# Side-chain swaps in a minibinder against an HTH hxlR-type domain-containing protein

A loop proline, the first of two in a row, is the most distinctive residue of this site on the target, an HTH hxlR-type domain-containing protein. With the valine before it and the proline after, it forms a nonpolar ridge beside a helical surface set with threonines and arginines.

Target sequence: MLKSSFFGAEKLRHPSNTAARANCYSRIPSTLKCYCFLVDTSDGAGLAARLLTDSPDCRSRHVLDRLGSRWSVLIILNLAAGTLRFTELRLRVRGITPKVLTTNLRDLERDGLIRREVFAEVPPRTEYTLTPLGESLITTYRAVQDWAEAHVDEVLANRESYDGAH

Starting binder, 69 residues long: MSLLEELKSLLSPEEFDEAMYEFKMYLMEEFGIDPLKPLTPEERKKVKKEFEKYLKKQLKEARRKKRKQ

In silico complex, binder last:
């Protein structure tokens, strides 16, 4: 179940074994709670994986992984103005390959951030639209983009200084 | 089942979207047909003919891969 590189995380409900895992859970700093249940839950019962999956700290990490994707940012921001076809997104998101685009669009659809609609034409036309949940990310992503633009010179200068010293 | 429906059943959604994009780029490169603009009646006939050929090619490849599994 715990699937990211270090954690390998996922599914199930927490309630019936929450007391036992809450004892482990309460003794571990919030930043490490996922590790405790990951280590303890390599068994086949999946119950501790359930607790890890339902932990607020662990569950939000999967969402944060999505938020950190460069392609997710660009896709969401391009969809902010309205529905786009697959071909339009491919052309607007500079540097993305069709395979990377399809993977990212599938992940966004899986998370309920966009919806996909296929129209019966020759050839078929596929369109993507932000859901209300996806729309709520626009402000967040815009803020990240604004920060990056405001500080890019400083970040790049620091990077050059670091690379020169290492 | 139409050729298109059969192809959809043999490909993952990702593979299908990639194939449709590749076909649209083929149209632009070979015939100057803009995939983002409405088709003229003449272009529609051309696209329909070329799409059937493309579907047959894609199905042949997809069926071959499925048999090897």
């Amino acid at each position: 179940m715990l699937k990211s590189s270090f954690f390998g995380a996922e599914k199930l409900r927490h309630p019936s074994n929450t007391a036992a895992r809450a004892n482990c859970y309460s003794r571990i700093p919030s930043t490490l709670k996922c590790y405790c249940f990951l280590v303890d839950t390599s068994d086949g019962a999946g119950l501790a994986a359930r607790l890890l999956t339902d932990s607020p700290d662990c569950r939000s990490r999967h969402v944060l992984d999505r938020l950190g994707s460069r392609w997710s940012v660009l896709i969401i921001l391009n969809l902010a103005a309205g529905t786009l076809r697959f071909t339009e997104l491919r052309l607007r998101v500079r540097g993305i390959t069709p395979k990377v685009l399809t993977t990212n669009l599938r992940d966004l659809e899986r998370d309920g951030l966009i919806r996909r609609e296929v129209f019966a034409e020759v050839p078929p036309r596929t369109e993507y639209t932000l859901t209300p949940l996806g729309e709520s990310l626009i402000t967040t992503y815009r803020a990240v983009q604004d920060w990056a633009e405001a500080h890019v010179d400083e970040v790049l200068a620091n990077r050059e200084s670091y690379d020169g010293a290492h | 089942m139409s050729l298109l429906e059969e192809l959809k059943s043999l490909l993952s959604p990702e593979e299908f979207d990639e194939a449709m994009y590749e076909f649209k780029m083929y149209l632009m490169e070979e015939f100057g047909i803009d995939p983002l603009k409405p088709l003229t009646p003449e272009e529609r006939k051309k696209v329909k003919k070329e799409f059937e050929k493309y579907l047959k090619k894609q199905l042949k490849e997809a069926r071959r891969k499925k048999r090897k599994q």

The structures and binding effects described here all come from computation, not measurement.

The binder lays its second helix across the site, with support from the following loop and from helices 1 and 3. Every swap is in the binder, and every residue numbered 85 or higher belongs to the target. Each variant is made from and compared with the current lead, which at first is the starting design.

## 1. D17→E

The D17→E swap is predicted to destabilize the complex. On helix 2, D17 rests against target F86, forms a salt bridge with R116 and hydrogen-bonds to Y128. Glutamate keeps the charge, yet the variant cannot be placed reliably, so the extra methylene probably pushes the carboxylate out of register with those partners.

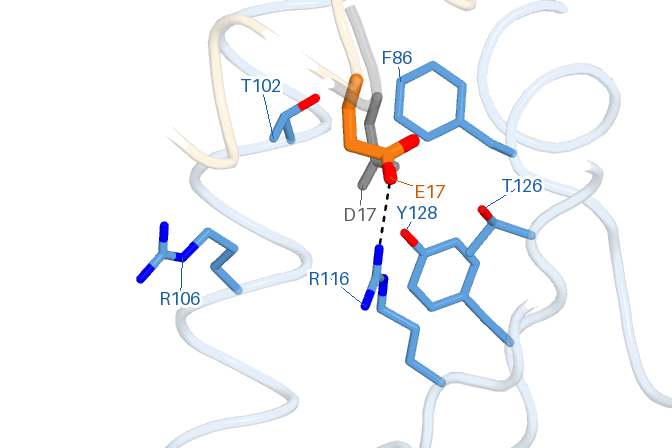
D17→E near target F86, R116 and Y128, with the old side chain in gray, the new one in orange and target residues in blue. In every panel, a dashed line is a polar contact in that particular model; the text goes by what most predictions agree on, which may be fewer bonds.

## 2. M28→R

With M28→R installed, we expect an inferior binder. M28, farther along helix 2, has no persistent contact with the target, and the arginine variant has no well-defined binding mode. The contacts do not explain this loss.

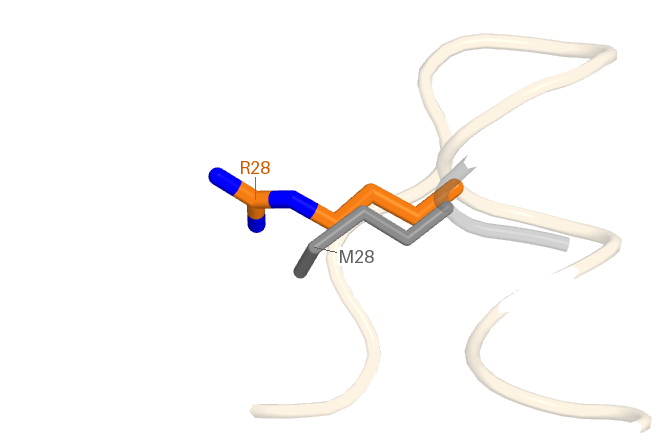
M28→R, with no target residue close enough to be drawn.

## 3. L36→Q

In the model, the L36→Q variant looks like a worse binder than the current lead. L36 reaches from the binder's loop to lie against target T87, E88 and L91. With glutamine the docking becomes uncertain, perhaps because an amide is a poor cover for the nonpolar parts of those side chains.

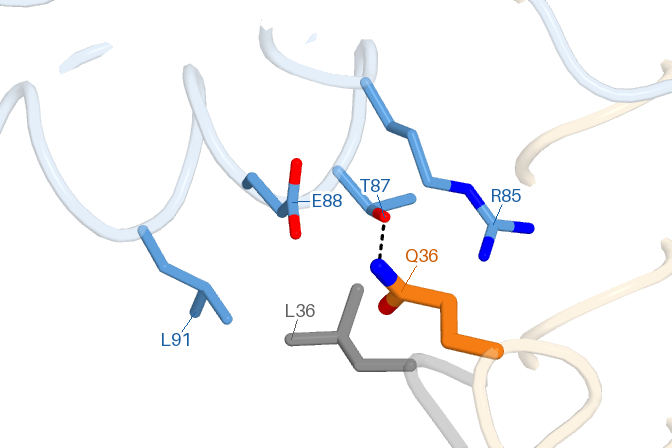
L36→Q beside target R85, T87, E88 and L91.

## 4. D17→F

The computed effect of D17→F is a less stable complex. Phenylalanine can replace neither the salt bridge to target R116 nor the hydrogen bond to Y128, and no convincing arrangement emerges. Having target F86 nearby apparently does not make this a good place for a ring.

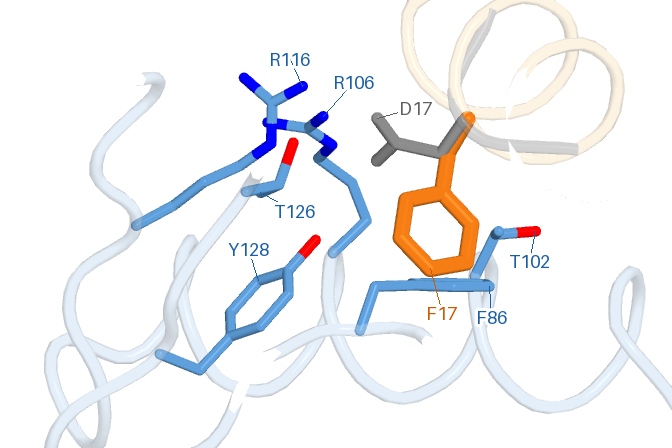
D17→F laid onto the earlier design's pose, near target F86, R116 and Y128.

## 5. F23→W

F23→W is expected to give a poorer binder. F23, on helix 2, sits against target P123, the familiar pairing of an aromatic ring with a proline. Tryptophan is aromatic too, but leaves the binder's position in doubt, which suggests that the indole is too large here.

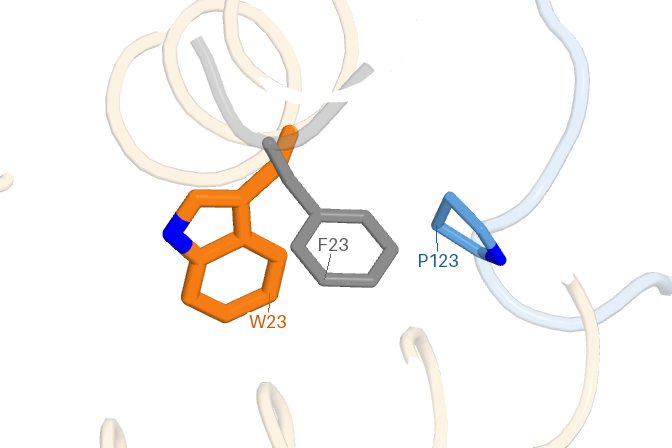
F23→W next to target P123.

## 6. F23→V

The F23→V variant is predicted to bind less well than the current lead. It finds no dependable fit, and a short, branched side chain would plausibly struggle to reach target P123 as phenylalanine does. Valine is also less comfortable in a helix.

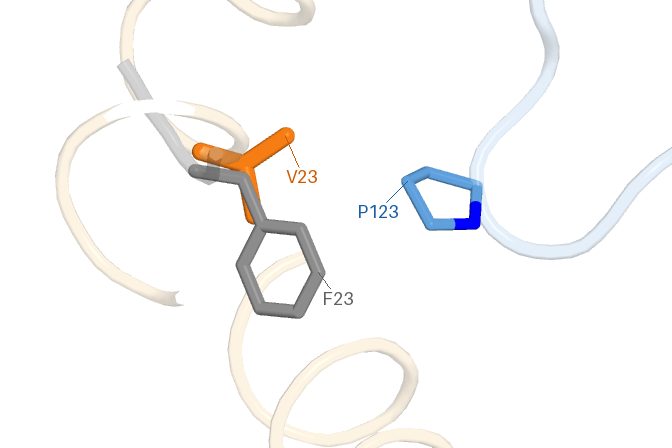
F23→V superimposed on the earlier design's pose, with target P123.

## 7. E14→D

Swapping E14→D destabilizes the modelled complex. Near the start of helix 2, E14 lies along target T102 and R106 and forms a salt bridge with the arginine. The aspartate variant has no clear placement; the likely reading is that the charge needs glutamate's reach.

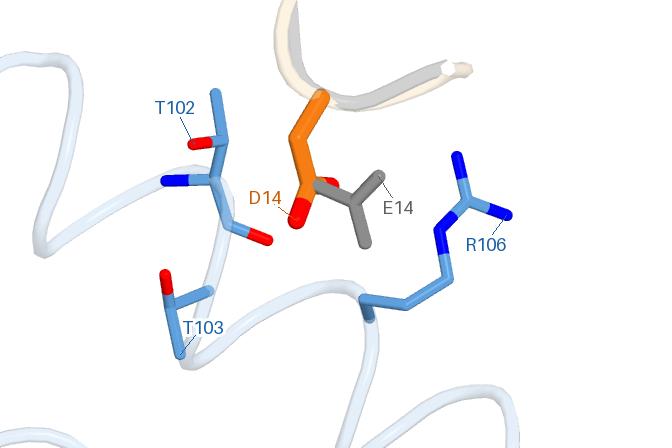
E14→D laid onto the earlier design's pose, near target T102, T103 and R106.

## 8. L39→F

With L39→F in place, the prediction is a superior binder. In the binder's loop, L39 only grazes target V122, whereas F39 settles against P123. That ring-on-proline contact seems to outweigh the loss of others, between binder P13 and target R106, P35 and T87, and L36 and L91. This variant becomes the current lead.

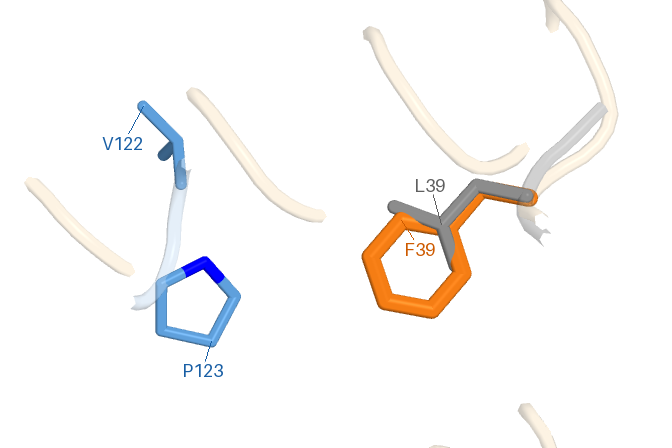
L39→F beside target V122 and P123.

## 9. F51→V

By prediction, the F51→V variant looks far worse than the current lead. From helix 3, F51 spans the target's ridge of V122, P123 and P124. Valine is presumably too small to cover that surface, and the model no longer settles on a binding mode.

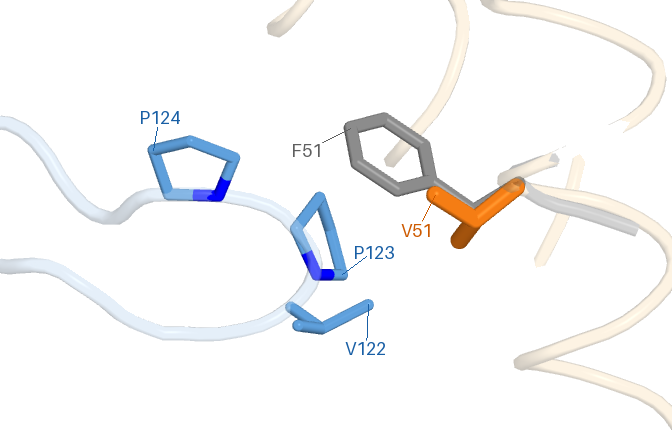
F51→V overlaid on the earlier design's pose, with target V122, P123 and P124.

## 10. E18→W

E18→W is computed to destabilize the complex severely. On helix 2, E18 lies against target P98, K99 and T102 and hydrogen-bonds to the threonine. The tryptophan variant cannot be docked with confidence. Bulk or the missing hydrogen bond could be responsible, and this swap alone cannot separate them.

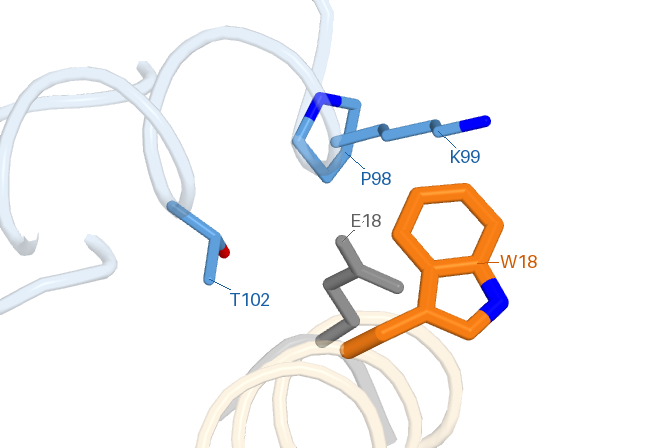
E18→W facing target P98, K99 and T102.

## 11. Y21→Q

With Y21→Q, we expect a much weaker binder. Y21 sits midway along helix 2, nestled among target F86, T87, R90 and P98. Glutamine leaves the complex poorly defined, probably because a slim polar chain cannot fill the space the ring occupies.

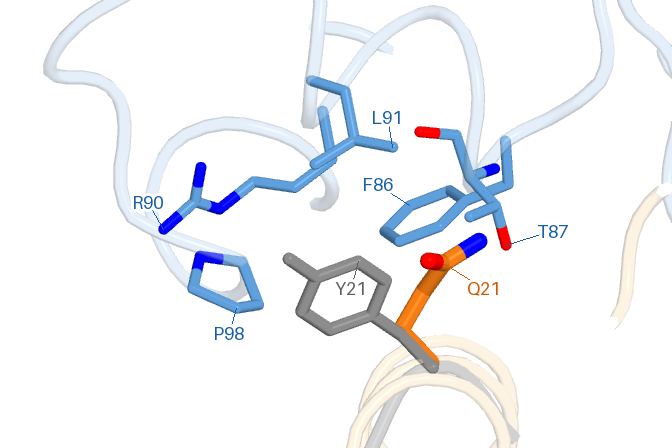
Y21→Q laid onto the earlier design's pose, among target F86, T87, R90 and P98.

## 12. Y21→K

The Y21→K variant also looks far worse than the current lead in the model, and has no trustworthy placement. Lysine lacks the flat face that tyrosine offers target F86 and P98, and would bring a positive charge near R90. Together, the two swaps point to a need for the ring.

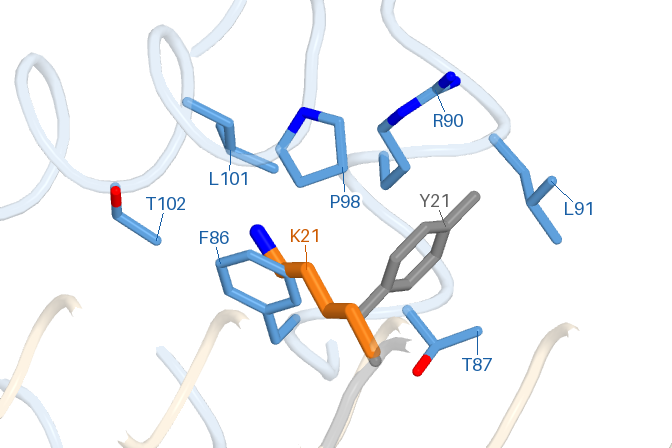
Y21→K superimposed on the earlier design's pose, among target F86, T87, R90, P98 and T102.

## 13. F23→G

The predicted outcome of F23→G is a greatly destabilized complex. Glycine removes the side chain that meets target P123 and may loosen helix 2, and the binder's orientation becomes uncertain. With larger and smaller residues both losing, phenylalanine appears well matched to this space.

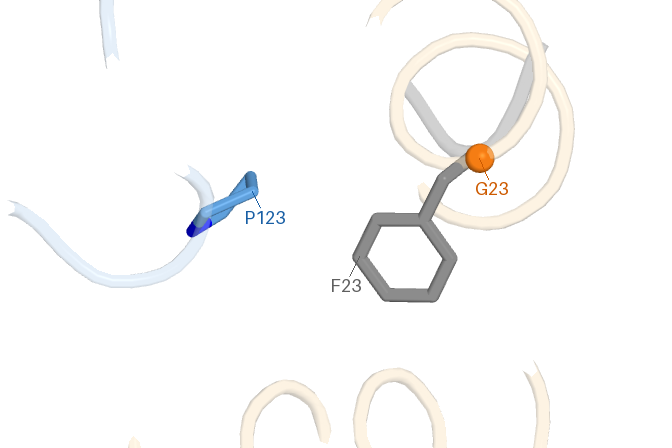
F23→G overlaid on the earlier design's pose, beside target P123.

## 14. F39→W

With F39→W installed, the binder is expected to be about equivalent. W39 leans on target P123 just as F39 does, so this loop position seems to accept a larger ring without profiting from it. The current lead keeps F39.

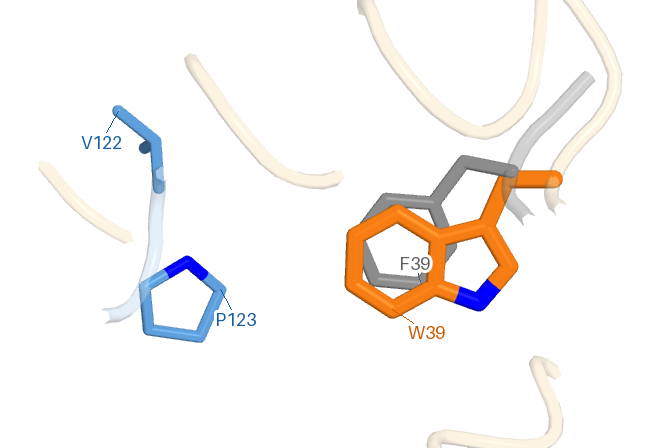
F39→W near target V122 and P123.

## 15. F39→I

The F39→I variant is modelled as a far worse binder than the current lead. It gives up the ring that meets target P123, and no secure fit results. Since phenylalanine and tryptophan fare better than either leucine or isoleucine, an aromatic face seems to matter beyond simple hydrophobicity.

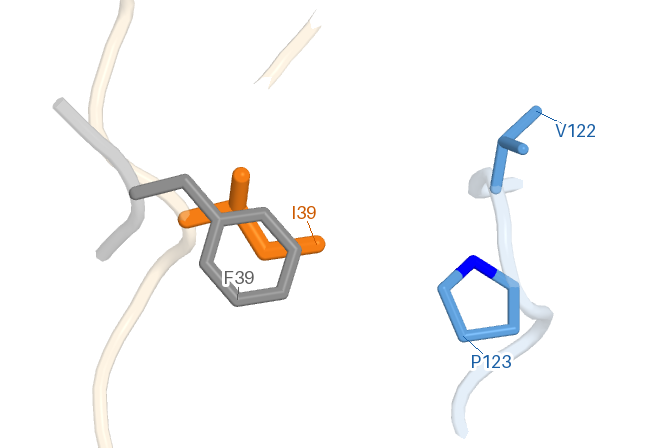
F39→I alongside target V122 and P123.

## 16. L36→H

L36→H sharply destabilizes the predicted complex. In the current lead, L36 touches only target T87, yet with histidine the binding geometry is unresolved. As with glutamine, a more polar side chain appears ill suited to this spot, though so modest a contact hardly explains the size of the loss.

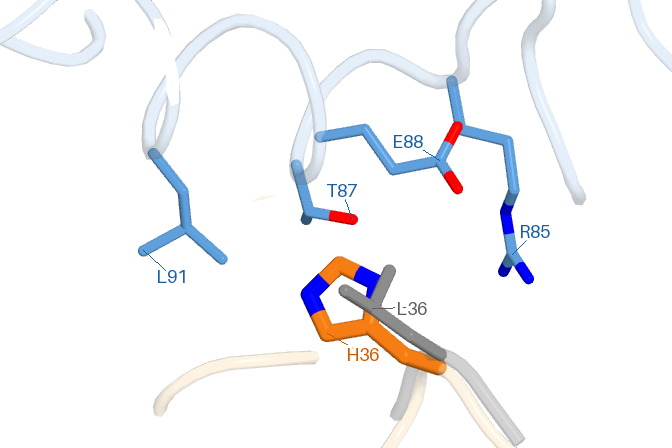
L36→H near target R85, T87, E88 and L91.

## 17. E18→Y

With E18→Y, the prediction is an inferior binder. Where glutamate fits against target P98, K99 and T102, tyrosine yields no reliable arrangement. The penalty is milder than for tryptophan, as one would expect if room is limited.

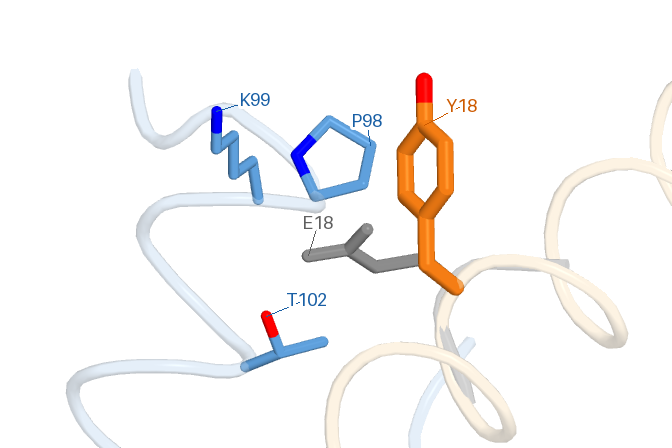
E18→Y beside target P98, K99 and T102.

## 18. E18→I

In the model, the E18→I variant looks like a better binder than the current lead. I18 keeps the packing against target P98, K99 and T102 but gives up the hydrogen bond to T102; elsewhere, the backbone of binder P35 gains one to target R85. The patch seems to prefer a compact nonpolar group, which makes bulk the likelier problem with the aromatics. The current lead now carries I18 and F39.

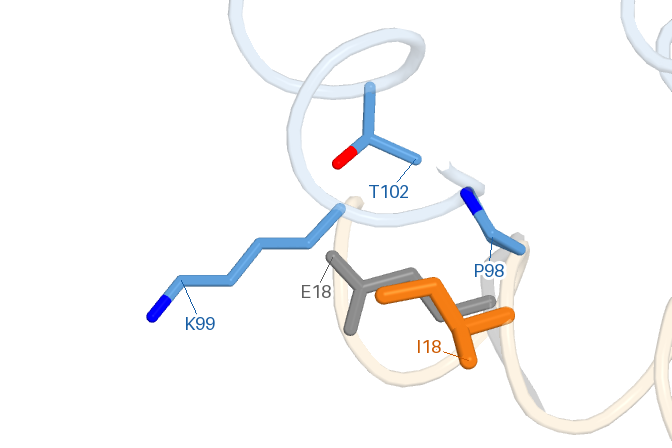
E18→I next to target P98, K99 and T102.

## 19. K24→D

The K24→D swap is predicted to stabilize the complex. On helix 2, K24 runs along target P123 and hydrogen-bonds to the backbone of P124. D24 changes partners, forming a salt bridge with target R85 and both touching and hydrogen-bonding to T87. Binder V47 now meets P123, while I18 loses K99 and F39 loses P123. The gain plausibly comes from offering R85 an opposite charge, although the shifted packing may contribute. This swap is kept.

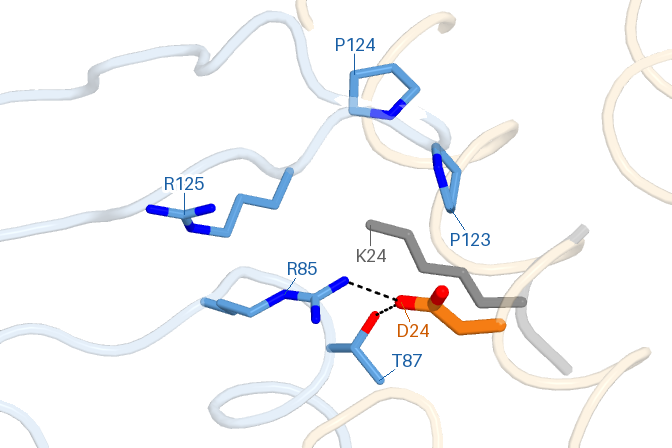
K24→D among target R85, T87, P123 and P124.

## What this target wants from a binder

The best design overall combines L39→F, E18→I and K24→D, and is predicted to bind far better than the start, with a confidently modelled interface.

Final sequence: MSLLEELKSLLSPEEFDIAMYEFDMYLMEEFGIDPLKPFTPEERKKVKKEFEKYLKKQLKEARRKKRKQ

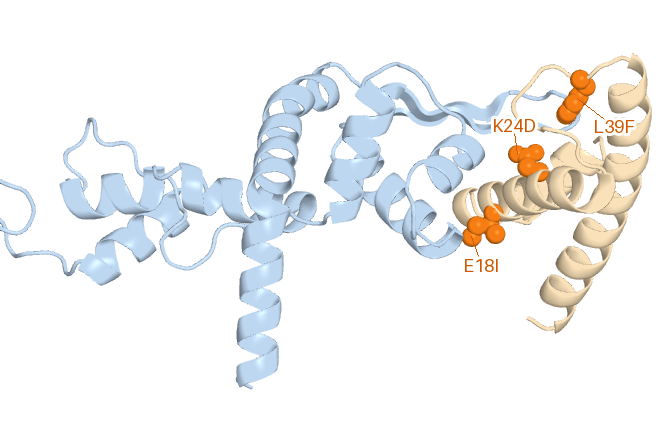
The whole final complex, with the target in pale blue, the binder in pale orange and the side chains that differ from the start as orange spheres.

The predictions favor aromatic rings around the target's V122–P123–P124 ridge: phenylalanine at binder positions 23 and 51, and phenylalanine or tryptophan at 39, although F39 no longer touches P123 in the final model. Binder L4, F16, M20 and V47 add packing on the ridge, and R44 hydrogen-bonds to the V122 backbone, but no variant tests them.

Against the target's helices, they favor tyrosine at binder position 21, a compact nonpolar isoleucine at 18 and leucine at 36. They also favor well-placed acids opposite the target's arginines: binder E14 for R106, D17 for R116 and the nearby T126 and Y128 hydroxyls, and D24 for R85 and T87.

The swaps to avoid, on these predictions, are a change of acid length at 14 or 17, aromatic rings at 17 or 18, loss of the ring at 21, 23, 39 or 51, a larger ring at 23, and polar residues at 36. Arginine at 28 is also disfavored, even though the methionine there makes no lasting contact with the target.